Editing a helical minibinder against CyaY

The target, iron donor protein CyaY from Pajaroellobacter abortibovis: MGRDMESIIYDRRVEDVFRRLDKGLEKVDCSLVDYNREEDVVKMTFRNGKQCVLNTRRAASQIWLAARAKGWHFSYDEASGQWIDGKHGRMELFSTIASIVQEESGLVLQWGE

The starting binder, of 63 residues: NPSEEIAKEIAREARTARILFDFFRKVMADDGDDGDDDDRRDFYEMVVEAFEEVFRLIRKLLQ

A model of the two together, with the target as the first chain:
Amino acid sequence: MGRDMESIIYDRRVEDVFRRLDKGLEKVDCSLVDYNREEDVVKMTFRNGKQCVLNTRRAASQIWLAARAKGWHFSYDEASGQWIDGKHGRMELFSTIASIVQEESGLVLQWGE
Amino acid sequence: NPSEEIAKEIAREARTARILFDFFRKVMADDGDDGDDDDRRDFYEMVVEAFEEVFRLIRKLLQ
């Protein structure tokens, strides 16, 4: 029972994440950032050939991000309403993605706040 | 149909595992010296866990 409710809440929160990613990336020049989404996996490929992969981990209620031989495990923080990775000094999901994109392509993403 | 739903989930998780594995291979082949051991372990564990989820779902389907 609680697991089913937790799964529904998780799915809604993930849908919000993907909606925000789609919106922030929809007008980006694909020659700078090639954005490809297949259901629960997002892959960004940069002009320098480097990649950033985001996937959902429903079993752990997390979102995972991999870039530059590094991995982040974001969990939803109820108090802040943000996805937070505590292993790397409480990094927030969208600012982390924006930092990676800026470093690899020079592009400053707008997340529609 | 519960079996059909689990089979769909297996397909999704298998695709995720393959994408992560391919990415991991590419990163490790290019230059394994850029990250520290803890970062490499985190990435490796993400790949392993993705495959473990596929097998968990296969076991669930077969029961």

The site lay mainly on the target's β-strands. It had a largely nonpolar middle (V41, V53, W64, A66), a loop at R68 and A69, and a charged rim (E38, E39, D40, R57, K70, K87). The binder laid two helices across it. All structures and binding effects described here, however plausible, were computed and not measured. Each mutant was compared with the parent, the best design up to that point.

The first mutant carried E9Q in helix 1 and E49L in helix 2. Per the model, the pair probably left recognition of the target intact. E9 had only grazed target R58, and Q9 made no lasting contact. L49 lay against target W64 as the glutamate had, adding a backbone hydrogen bond to target R57, while binder E13 lost its salt bridge to that arginine. The parent was retained.

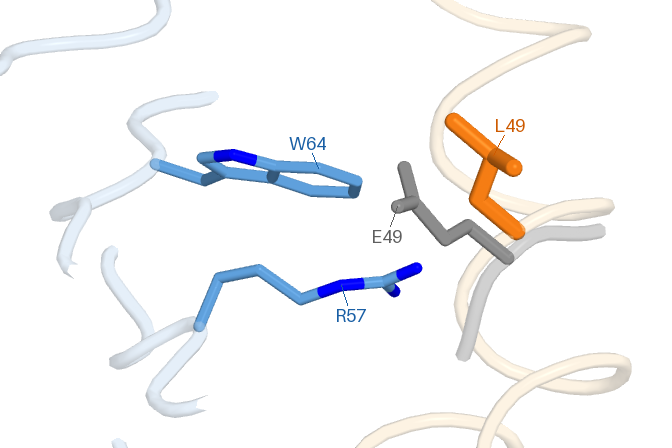
E49L beside target R57 and W64, with the old side chain gray, the new one orange and target residues blue. These views use one predicted model apiece and draw its polar contacts as dashes; the text follows the consensus of the predictions, so the two can differ.

R12M in helix 1 and M46F in helix 2, when placed in the parent, left predicted binding about where it was. Position 12 moved from target E39 to D40. F46 covered target W64, G71 and H73 as methionine had, suggesting room for a ring but no evident benefit. Neither edit was kept.

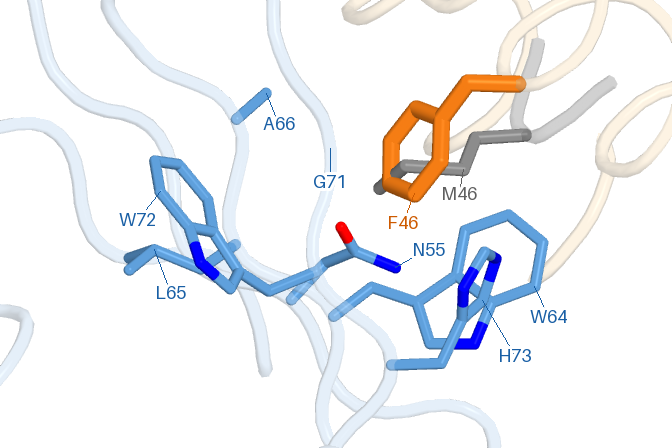
M46F with target W64, G71, H73 and their neighbors.

The mutant with F23Y in helix 1 and F43L in helix 2 was predicted to bind far more tightly than the parent. Y23 preserved the ring's contacts with target Q51, V53, A66 and A67 and added hydrogen bonds to the backbone of R68 and A69, which phenylalanine, lacking a hydroxyl, could not offer. Position 43 shifted from target A66 and A69 to A69 and K70. The smaller leucine may have let the tyrosine settle, but the credit could not be divided. This mutant became the parent.

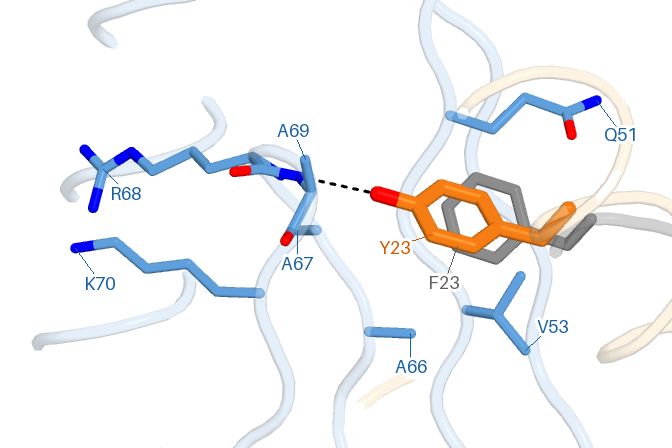
F23Y with target Q51, V53 and A66 through K70.

L43R greatly weakened predicted affinity. Arginine still touched target A69 and K70 and hydrogen-bonded to the A69 backbone, but binder Y23 lost its own bond there. Binder V27 also left target A69, and binder I19 left target V53. A long, charged side chain probably disturbed the fit around this loop, so leucine stayed.

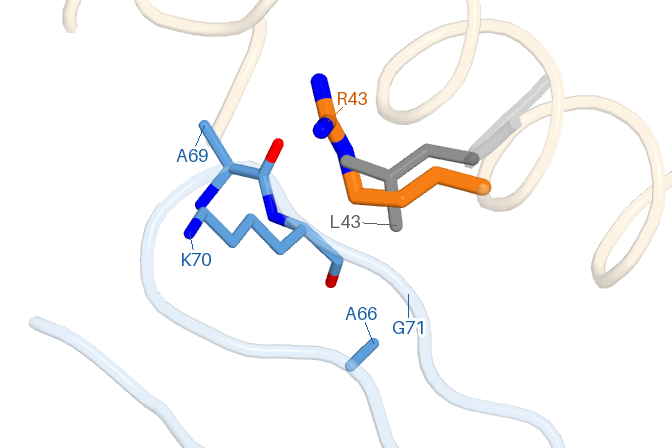
L43R with target A66, A69, K70 and G71.

The E49D mutant's computed affinity was essentially maintained. The shorter acid kept the contact with target W64 and formed a salt bridge with target R57. Ion pairs at a rim compete with water, which may explain the lack of gain. The edit was not adopted.

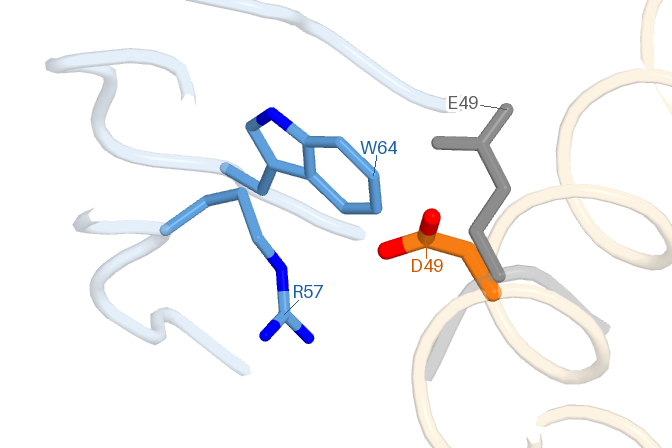
E49D beside target R57 and W64.

There was reason to expect that R15K and K26S, both in helix 1, made binding neither stronger nor weaker. Lysine preserved arginine's positive charge and its salt bridge to target E38, while serine gave up only a glancing touch on target Q51. The parent stood.

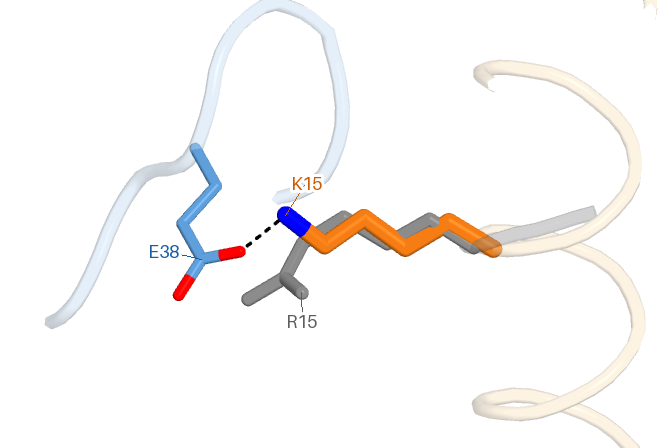
R15K beside target E38.

Per the model, D42G in helix 2 probably left recognition intact. Removing the side chain erased a salt bridge to target K87, which therefore seemed to contribute little. The edit was not kept.

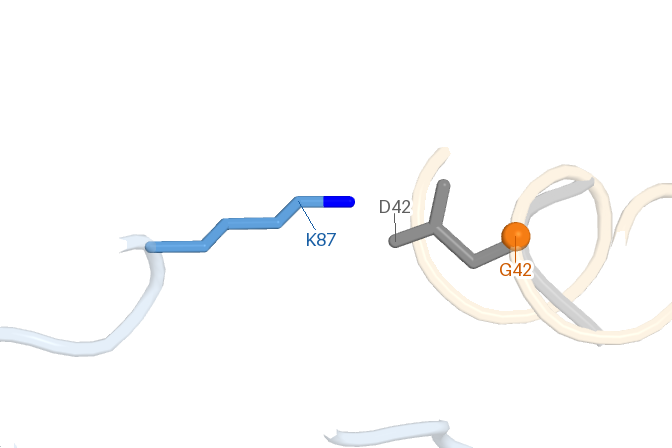
D42G beside target K87.

E49A, when placed in the parent, left modelled binding about where it was. Even alanine reached target W64, suggesting that the glutamate's acidic end was dispensable. The parent was unchanged.

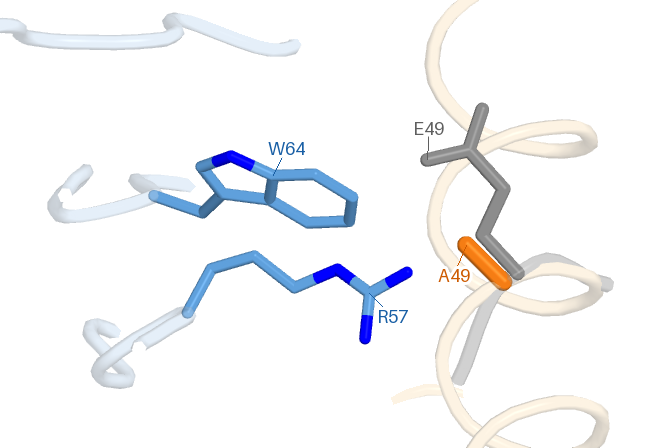
E49A beside target R57 and W64.

Taken alone, A29S in helix 1 was expected to bind about as tightly as the parent. Neither side chain made lasting contact with the target, and the edit was set aside.

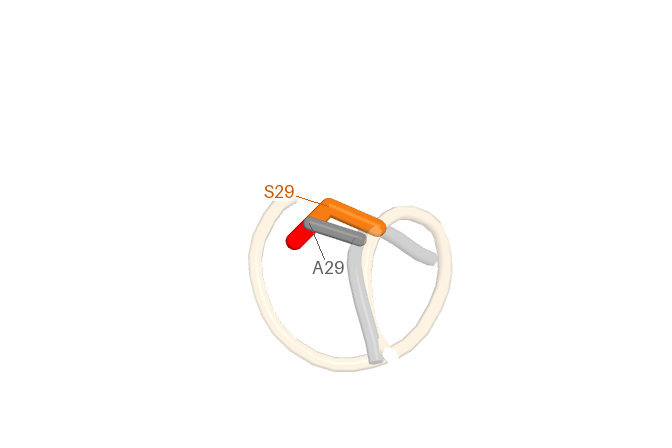
A29S, with no target residue near enough to be drawn.

L20F in helix 1, combined with L43R, weakened predicted affinity. F20 rested on target V53, N55, W64 and A66, which leucine had only brushed. However, R43 held no contact where leucine had met target A69 and K70, and binder R15 lost its salt bridge to target E38. The decline was milder than with L43R alone, so the ring may have compensated in part, but L20F was never tested by itself. Both edits were dropped.

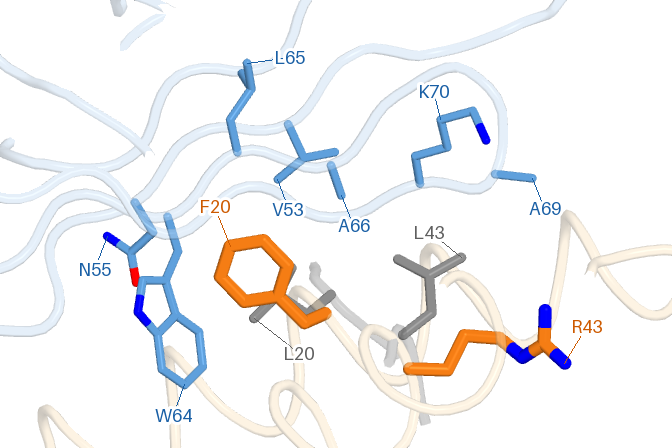
L20F and L43R with target V53, N55, W64, L65, A66, A69 and K70.

With Y23E and the helix 2 edit E53D, computed affinity decreased sharply. The complex could not be placed reliably, so new contacts could not be read. Binder E53 had scarcely reached target R57 and A59, whereas Y23 had been closely engaged. Replacing its ring with a charge near target V53 and A66 seemed the likelier cause. The parent was retained.

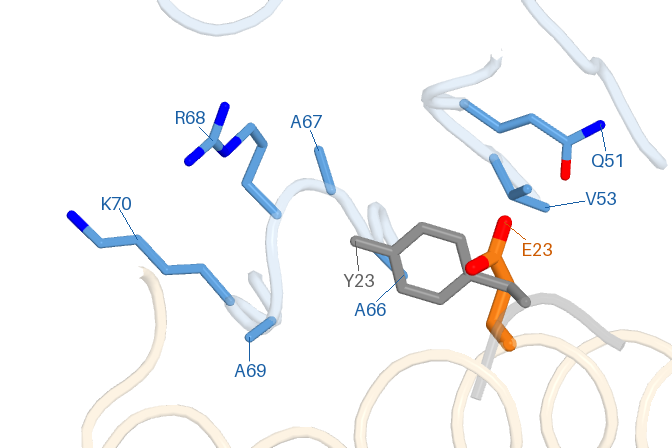
Y23E with target Q51, V53 and A66 through K70.

There was reason to expect that D33I, in the binder's connecting loop, together with L43F made binding much weaker. Position 33 only skimmed target A69 before and after. The restored F43 returned to target A66 and A69, and binder Y23 lost its bond to the A69 backbone. This suggested that tyrosine fitted better beside leucine, although D33I could have contributed. Neither edit was kept.

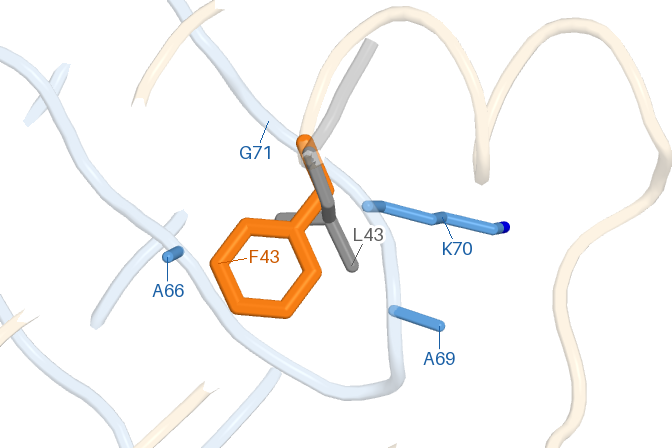
L43F with target A66, A69, K70 and G71.

Per the model, D33N probably left recognition intact. The amide, like the acid, hardly reached target A69, so this loop charge appeared unimportant. The parent stood.

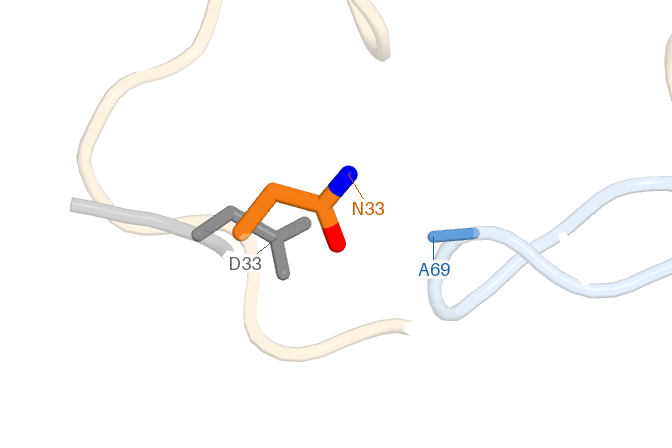
D33N near target A69.

T16I in helix 1, when placed in the parent, shifted predicted binding favorably. Both residues rested on target N55, and neighboring binder R15 now also touched target V41. Isoleucine keeps threonine's branched shape but replaces the hydroxyl with hydrocarbon, which may have suited a partly buried position, though the contacts alone explained little. This mutant became the parent.

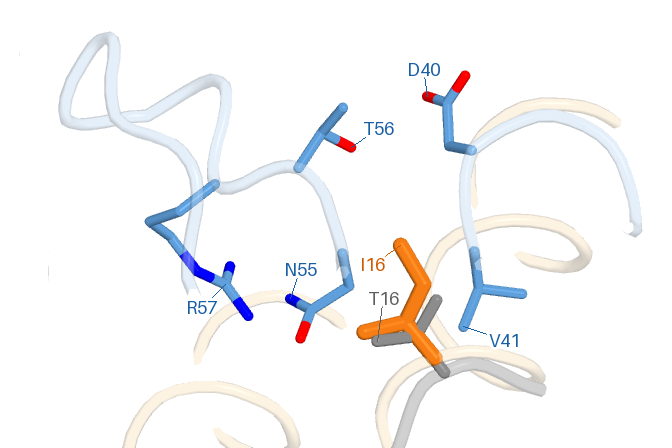
T16I with target D40, V41, N55, T56 and R57.

The mutant with R12K and E53K was predicted to bind far less tightly than the parent, and no dependable arrangement of the complex emerged. R12 had formed a salt bridge with target E39 and touched D40, while binder E53 had lain just within reach of target R57. Lysine at 53 might have been repelled by that arginine, or lysine at 12 might have paired less well. The cause remained open, and both edits were discarded.

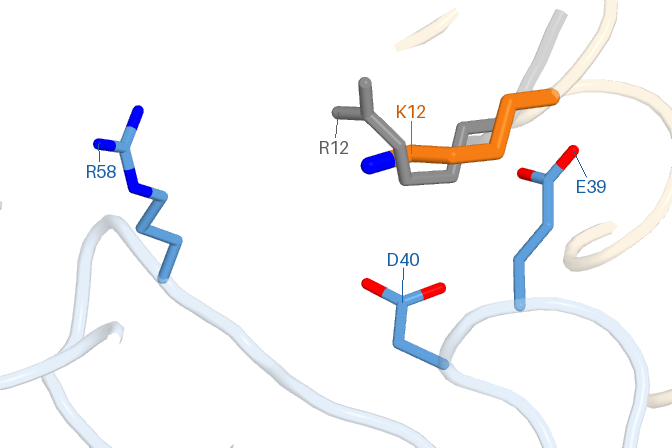
R12K with target E39, D40 and R58.

I16T together with Y23E greatly weakened predicted affinity. T16 still met target N55, but E23 only grazed target Q51 and V53, losing the tyrosine's contacts with A66 and A67 and its backbone hydrogen bonds. Binder R15 also left target E38 and V41. Undoing T16I presumably cost something, but the size of the drop again implicated Y23E. The parent was retained.

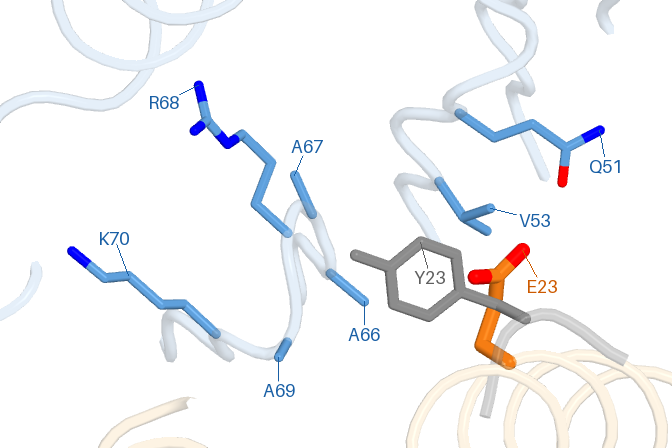
Y23E with target Q51, V53 and A66 through K70.

With R15H and M46F, computed affinity decreased. H15 hydrogen-bonded to target E38 but lacked arginine's salt bridges to E38 and E39. F46 added target A66 to methionine's contacts, while binder L20 left target W64 and binder Y23 lost its bond to the target R68 backbone. Since M46F had been tolerated earlier, the lost charge was a reasonable suspect, though the ring might have crowded this newer parent. Neither edit was adopted.

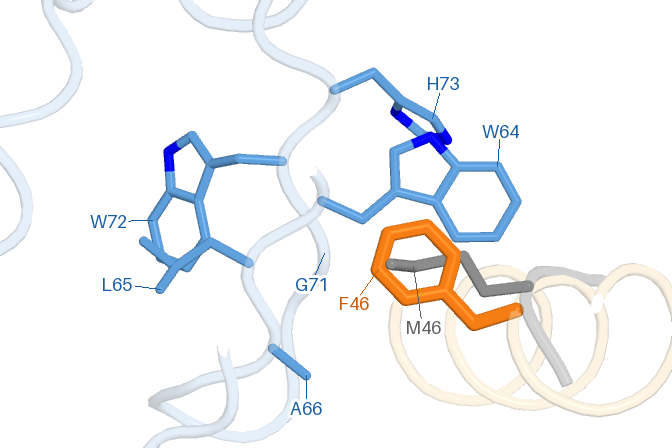
M46F with target W64, L65, A66, G71, W72 and H73.

There was reason to expect that D42E made binding neither stronger nor weaker. The longer acid kept the salt bridge to target K87, reached G71 and hydrogen-bonded to H73. As with glycine here, changed contacts made little difference, and the parent stood.

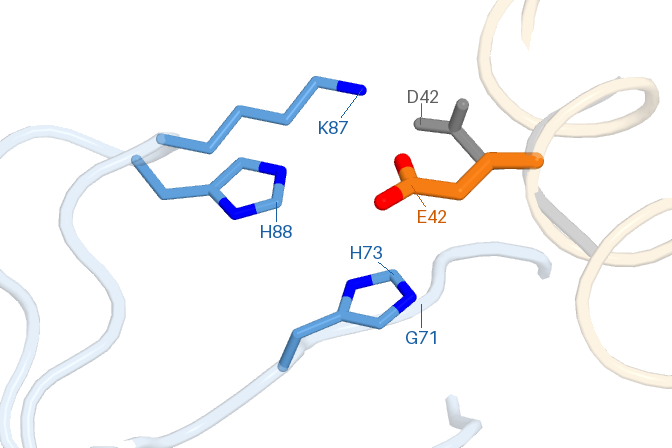
D42E with target G71, H73, K87 and H88.

Per the model, K26E with E49K probably left recognition intact. E26 lost lysine's contact with target Q51. K49 stayed on target W64 and made a backbone hydrogen bond to R57, while binder E13 lost its salt bridge to that arginine. These charge reversals were tolerated together but not kept.

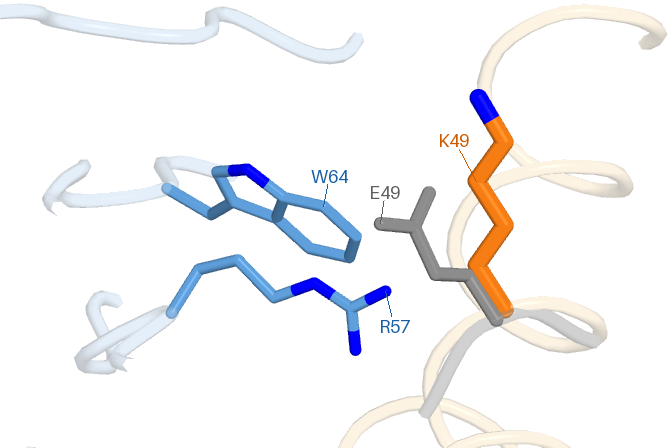
E49K beside target R57 and W64.

The best design carried T16I, F23Y and F43L. Its interface was modelled with confidence, and it was predicted to bind far better than the starting binder.

Its sequence: NPSEEIAKEIAREARIARILFDYFRKVMADDGDDGDDDDRRDLYEMVVEAFEEVFRLIRKLLQ

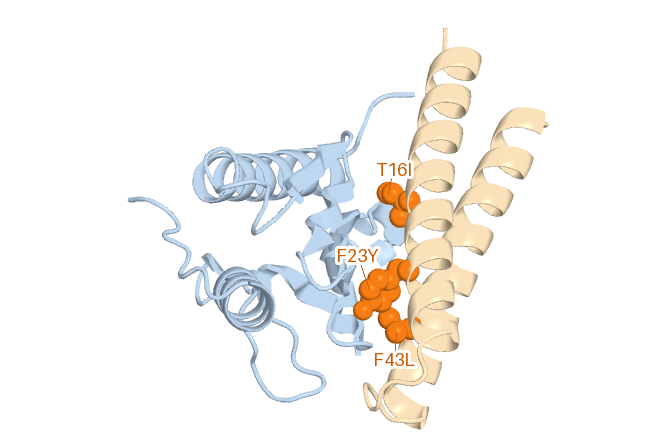
The final complex, with the target pale blue, the binder pale orange and side chains that differ from the start as orange spheres.

The predictions favored a close, mostly nonpolar fit across the target's strands, secured at the loop. They favored tyrosine at binder position 23, with its ring on target V53 and A66 and its hydroxyl available to the backbone from A67 to A69. Its preferred companion was leucine at 43, against target A69 and K70, and isoleucine was preferred to threonine at 16, over target N55. Binder I19, L20, V27 and M46 completed the nonpolar face, and a positive residue at 15 appeared to suit target E38 and E39.

The predictions disfavored arginine at 43 and, in paired edits, phenylalanine at 43, glutamate at 23, histidine at 15, and lysines at both 12 and 53. Binder positions 42 and 49 accepted very different side chains, and extra polar contacts there brought no clear predicted gain.